Engineer: The target is the bacterial mRNA interferase RelE/StbE, with this sequence: MDMYEVTLSKAAKKSIENLPMVDRKKLNRLIDSLKTTGPMQPSFRNFSKLGKDTYHCHLSYSWVACWRNENGTLTIEVYYVGSREKAPY

The starting binder is a 125-residue nanobody: QVQLVETGGGLVQPGGSLRLSCTASGFTISKFHMNWVRQAPGKGLEWLSGIDGKKGNPYYADSVKGRFTISRDNAKNTLYLQMNSLQPDDTAVYFCAKNPYDYSDDTYVESPPIWGQGTQVTVSS

Where do they meet?

Analyst: The structures are predictions and every binding outcome is computed from them, so nothing here is measured. Numbering runs sequentially along each chain and follows no antibody scheme.

The target offers a helical surface made of K26, R29, D32, S33, T36 and T37. Around it lie loop residues, including M1, M3, Y4, the stretch from M40 to F44, and L74. The nanobody's CDR3 lies against the helical surface, while N35 in CDR1 touches target T37 and Y59 in CDR2 rests on target P42 and S43. The framework also takes part through L45, W47 and W115, which meet largely hydrophobic loop residues.

Engineer: Does P113G, in CDR3, disrupt the binder's association with the target?

Analyst: No, association is predicted to improve, and this variant becomes the current lead. Proline rests against target M1 and T36 and makes a backbone hydrogen bond with M1. Glycine gives up the packing but keeps the bond. Elsewhere, binder N99 trades its hydrogen bond to target S33 for bonds to T37 and Q41, and binder Y108 reaches target R29, although binder W47 and Y101 lose some packing. Removing the rigid ring may let CDR3 settle into a better fit.

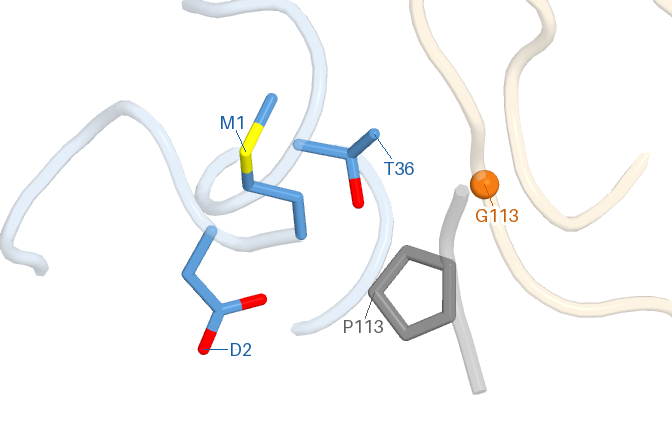
P113G is shown near target M1, D2 and T36, with the old side chain in gray, the new residue in orange and target residues in blue. Each close-up shows one of several predicted models, with close polar atoms joined by dashes; the text counts only contacts that most of the models share.

Engineer: Is S104Y likely to gain or lose affinity?

Analyst: Likely neither; predicted affinity holds, and the current lead keeps serine. Neither residue makes a lasting target contact from this CDR3 position, so the added ring apparently has nothing to lean on.

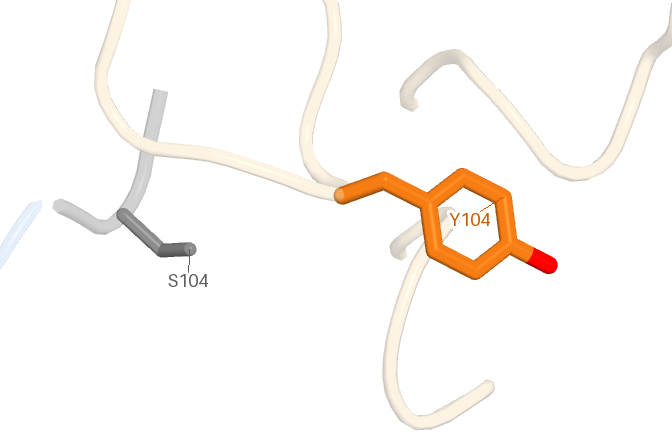
S104Y is shown with the old binder laid onto the new pose and no target residue close enough to draw.

Engineer: Rank Y101Q against the current lead. Which binds more strongly?

Analyst: The current lead, by a wide predicted margin. Y101 in CDR3 lies against target R29, whereas the glutamine variant cannot be placed reliably on the target. An aromatic ring offers arginine a broad, flat face, which a flexible amide probably cannot replace.

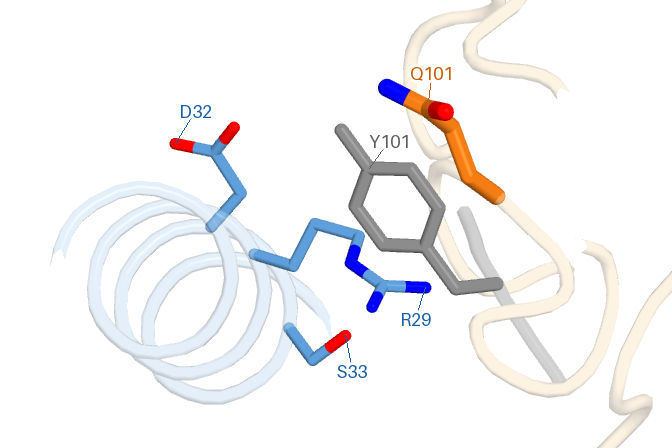
Y101Q is shown beside target R29, D32 and S33.

Engineer: Would P100L be a stronger or a weaker candidate?

Analyst: Much weaker, the prediction suggests. P100 in CDR3 sits against target D32, S33 and T36, and with leucine no convincing bound arrangement emerges. Proline's compact ring may both fit this patch of helix and hold the loop in shape.

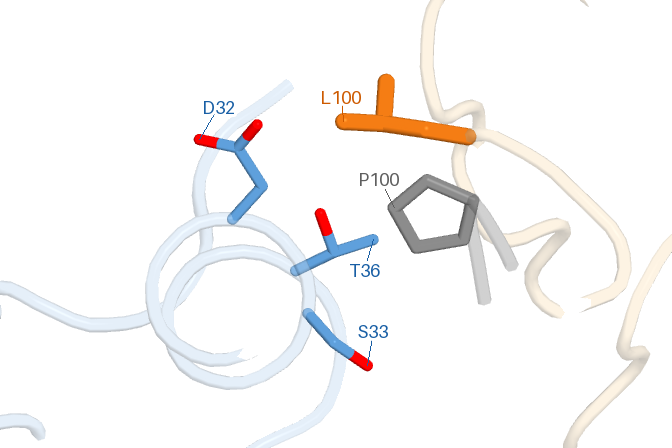
P100L is shown with target D32, S33 and T36.

Engineer: Will Y103W let the binder engage the target more strongly?

Analyst: No, about as strongly in the model, so tyrosine stays. In the current lead, this CDR3 residue contacts target K26 and F44. Tryptophan keeps both and adds R29, but the extra aromatic surface brings no evident benefit.

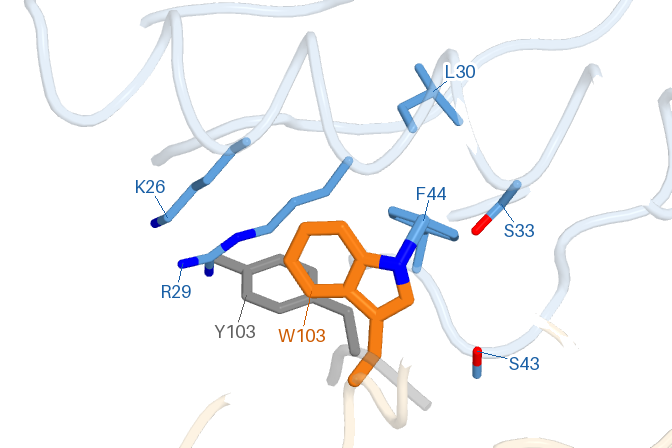
Y103W is shown among target K26, R29, L30, S33, S43 and F44.

Engineer: What does H33F, in CDR1, do to association?

Analyst: It is predicted to promote association, and the current lead becomes P113G/H33F. Histidine forms a hydrogen bond with target S43, while phenylalanine lies against both P42 and S43. Aromatic rings pair well with proline rings, and that packing seems to be worth more here than the polar contact it replaces.

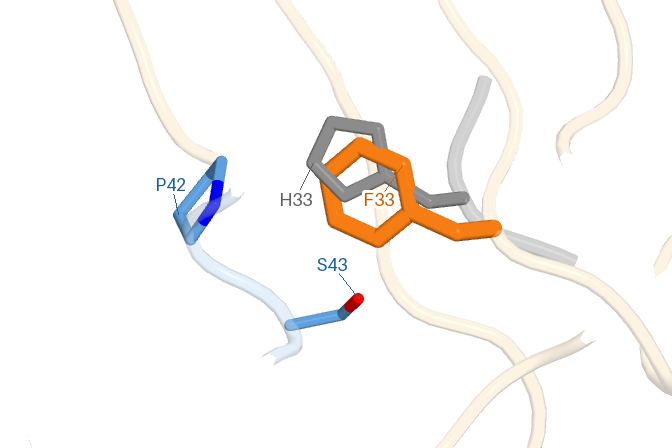
H33F is shown next to target P42 and S43.

Engineer: Assess S104N. Does it gain or lose affinity?

Analyst: Probably neither; computed affinity is about level, and the change is not carried forward. Serine and asparagine both only graze target S43, which suggests a position at the edge of the interface.

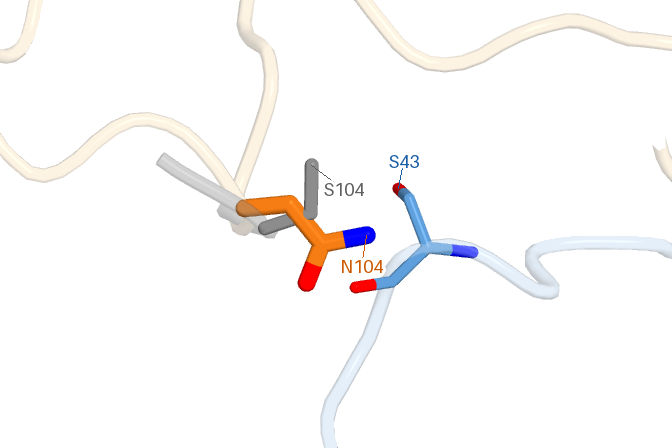
S104N is shown near target S43.

Engineer: Which binds more strongly, Y103K or the current lead?

Analyst: Neither; they look equivalent in the prediction, and the current lead stands. Tyrosine now touches target K26, R29 and F44. Lysine lies against S43 and F44 instead, and binder N99 loses its hydrogen bond to target Q41. The position evidently does not require a ring. Lysine's flexibility may let it keep its positive charge away from the target's nearby basic residues.

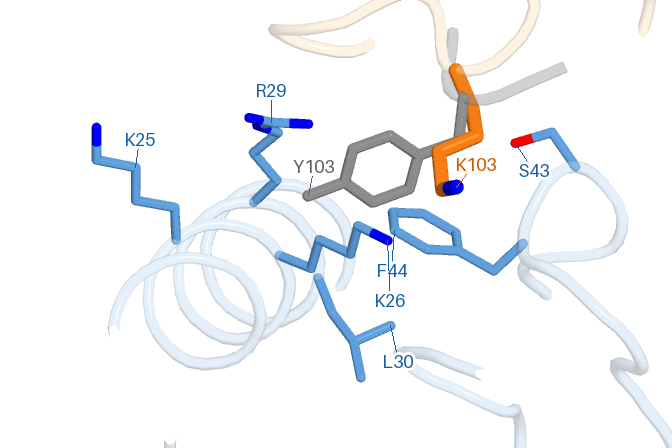
Y103K is shown among target K25, K26, R29, L30, S43 and F44.

Engineer: Would P100A make a stronger or a weaker binder?

Analyst: A far weaker one, as modelled. Alanine keeps none of proline's steady contacts with target D32, S33 and T36. Binder N99 also loses its bond to target Q41, and binder W115 its packing against target T37. Since both a larger and a smaller side chain fare badly, proline's particular shape and backbone constraint are probably what count.

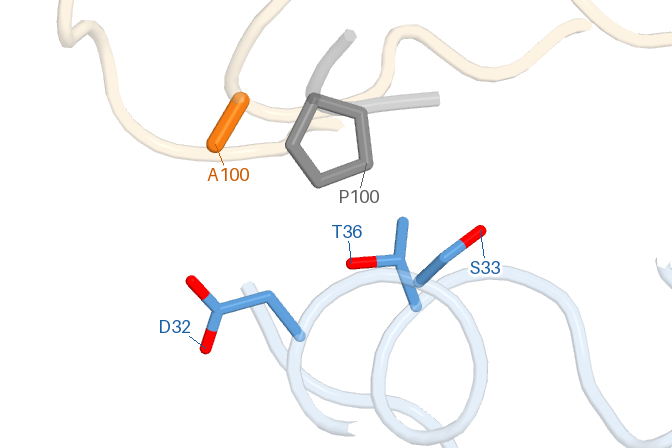
P100A is shown beside target D32, S33 and T36.

Engineer: Will N99H give stronger engagement?

Analyst: No, predicted engagement is much weaker. N99 in CDR3 makes hydrogen bonds to target T37 and Q41, and the histidine variant finds no dependable position on the target. Histidine can form hydrogen bonds too, but its ring presumably cannot reproduce the geometry of the small amide.

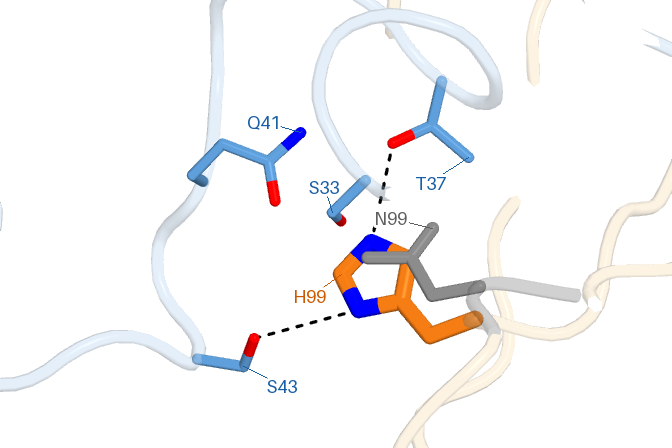
N99H is shown with target S33, T37, Q41 and S43.

Engineer: What does F33A do to association?

Analyst: It is predicted to disrupt association severely. Phenylalanine covers target P42 and S43, whereas alanine makes no stable contact, and binder W115 also comes off target T37. Taken with the histidine comparison, this suggests that the position needs enough bulk to reach the target loop, preferably as a nonpolar ring.

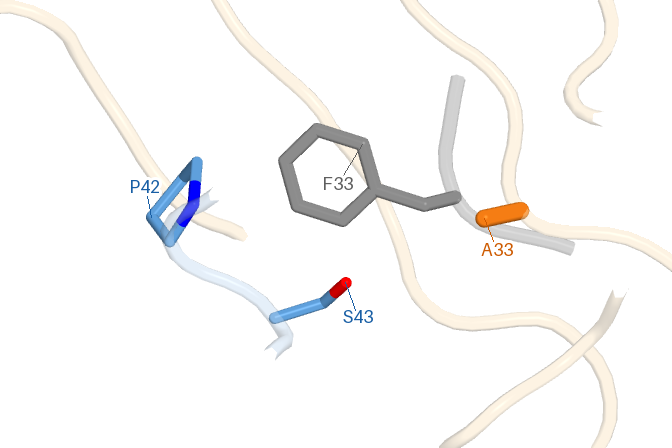
F33A is shown next to target P42 and S43.

Engineer: Is N35G likely to raise or lower affinity?

Analyst: It is expected to lower it sharply. N35 in CDR1 rests against target T37, and glycine has no side chain to do so. Binder W115 also loses packing against target T36 and T37, so the asparagine may help seat the neighboring part of the interface as well.

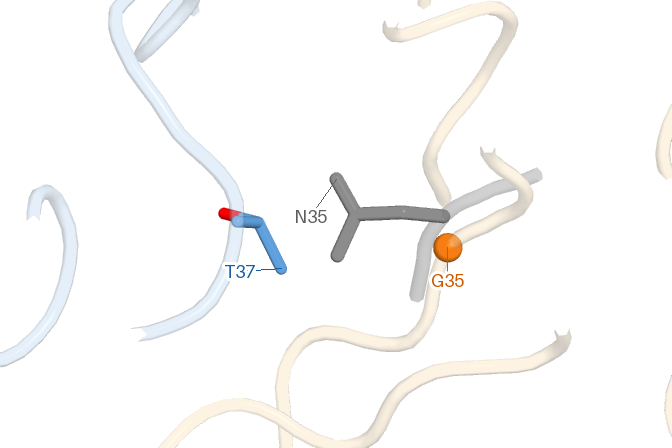
N35G is shown near target T37.

Engineer: How does N99F rank against the current lead?

Analyst: The current lead is predicted to bind more strongly. Phenylalanine touches target T37 but cannot make asparagine's hydrogen bonds to T37 and Q41, and the binder shifts. Its D62 gains a salt bridge with target K49, its Y101 reaches target F44, and its Y103 makes a backbone hydrogen bond with target S43. Meanwhile, binder L45 leaves target Y4, and binder P100 leaves target D32 and S33. The new contacts may explain why the loss is milder than with histidine, but they do not seem to replace the original polar anchor.

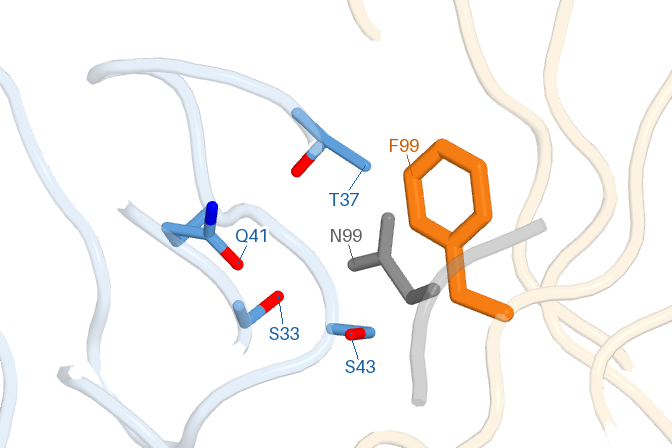
N99F is shown with target S33, T37, Q41 and S43.

Engineer: Would S104F be a stronger or a weaker candidate?

Analyst: Neither; it seems equivalent in the model, and serine stays. Serine brushes target S43, while phenylalanine finds no regular partner, although binder Y103 picks up target R45. Tyrosine, asparagine and phenylalanine all make little difference here, which fits a side chain that contributes little to the interface.

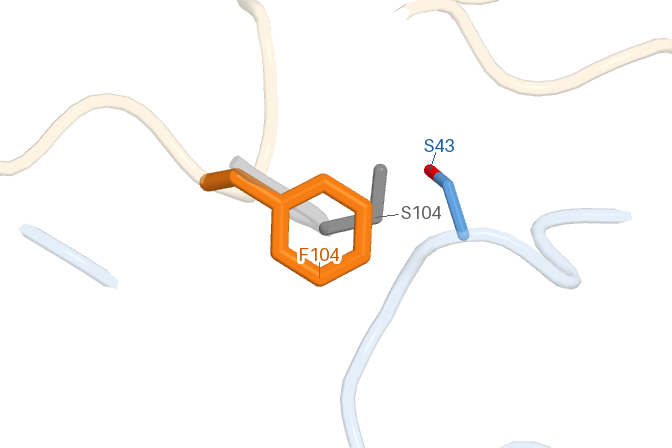
S104F is shown near target S43.

Engineer: Will G113Y let the binder hold the target more tightly?

Analyst: No, far less tightly, according to the prediction. Glycine makes a backbone hydrogen bond with target M1, and with tyrosine the complex has no well-defined arrangement. A bulky side chain probably crowds a spot where the two backbones need to come close.

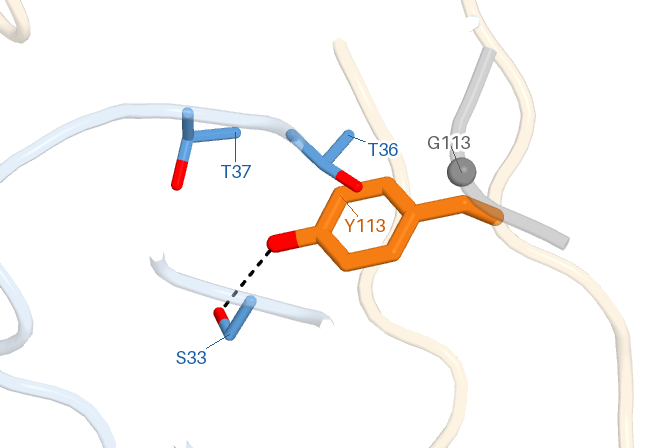
G113Y is shown beside target S33, T36 and T37.

Engineer: Does Y103E disrupt association?

Analyst: No, predicted association improves, and the current lead becomes P113G/H33F/Y103E. Tyrosine lies against target K26, R29 and F44. Glutamate keeps the packing with K26 and F44, adds S43, and forms salt bridges with K26 and R29. Binder N99 also gains packing against target T37, while binder L45 loses target M3. Since tryptophan and lysine only match tyrosine, the gain probably comes from setting a negative charge beside two positive ones.

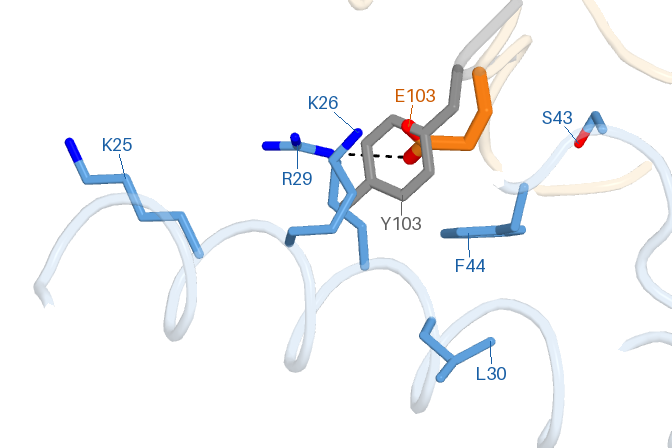
Y103E is shown among target K25, K26, R29, L30, S43 and F44.

Engineer: Is G113Q likely to gain or lose affinity?

Analyst: It is expected to lose a great deal. The glycine version bonds to the backbone of target M1, but the glutamine variant has no trustworthy placement. Proline, tyrosine and glutamine all trail glycine despite their different chemistry, which points to a need for minimal size or for glycine's backbone freedom.

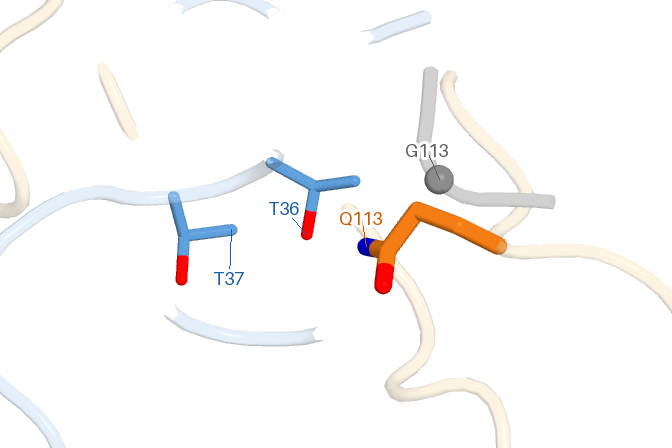
G113Q is shown beside target T36 and T37.

Engineer: Between K98N and the current lead, which binds more strongly?

Analyst: The current lead, and the computed gap is large. Both lysine and asparagine only skim target T36 and T37, so their direct contacts do not explain it. Elsewhere, binder E103 loses its salt bridge with target K26, binder Y101 its hydrogen bond to target D32, and binder N99 its packing against target T37. Binder L45 and Y101 gain contacts with target M3 and F44, respectively. From the base of CDR3, K98 may support the shape of the whole loop.

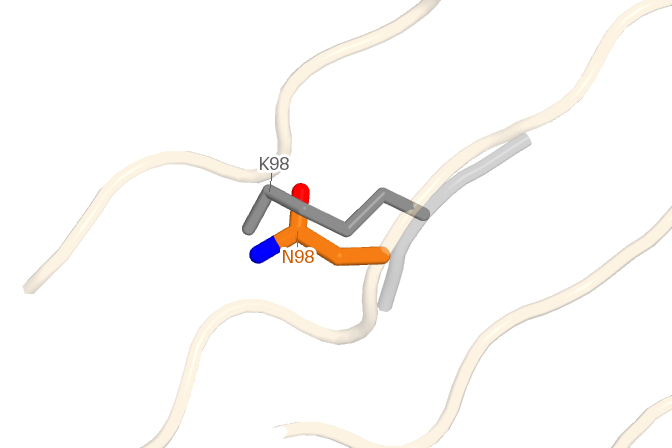
K98N is shown with no target residue close enough to draw.

Engineer: Which design comes out best overall?

Analyst: P113G/H33F/Y103E, which is predicted to bind far better than the start and has a confidently modelled interface. Its sequence is: QVQLVETGGGLVQPGGSLRLSCTASGFTISKFFMNWVRQAPGKGLEWLSGIDGKKGNPYYADSVKGRFTISRDNAKNTLYLQMNSLQPDDTAVYFCAKNPYDESDDTYVESPGIWGQGTQVTVSS

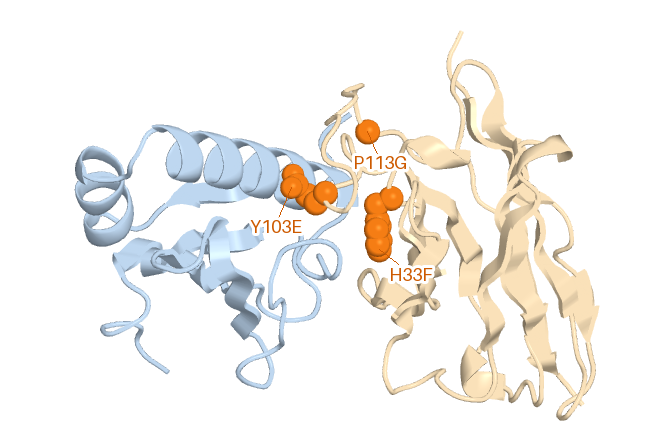
The whole final complex is shown with the target in pale blue, the binder in pale orange and the side chains that differ from the start as orange spheres.

Engineer: So what does this target want from a binder?

Analyst: The predictions favor a CDR3 fitted closely to the helical surface. That means a small amide at binder 99 to bond with target T37 and Q41, proline at binder 100 against target D32, S33 and T36, and tyrosine at binder 101 against target R29 and D32. Binder 103 tolerates several side chains but does best with glutamate facing target K26 and R29. At binder 113, glycine is preferred beside the backbone of target M1.

In CDR1, they favor a nonpolar ring at 33 over target P42 and S43, and asparagine at 35 against target T37. Binder L45, W47, Y59, Y108 and W115 complete the modelled interface, though no variant tests them directly.

They argue against giving binder 113 a side chain, putting a ring at 99, shrinking 33 or 35, or replacing P100 or Y101. Slight contact is a poor guide to what can be changed: binder S104 accepts every replacement tried, while K98 appears to matter greatly despite hardly reaching the target.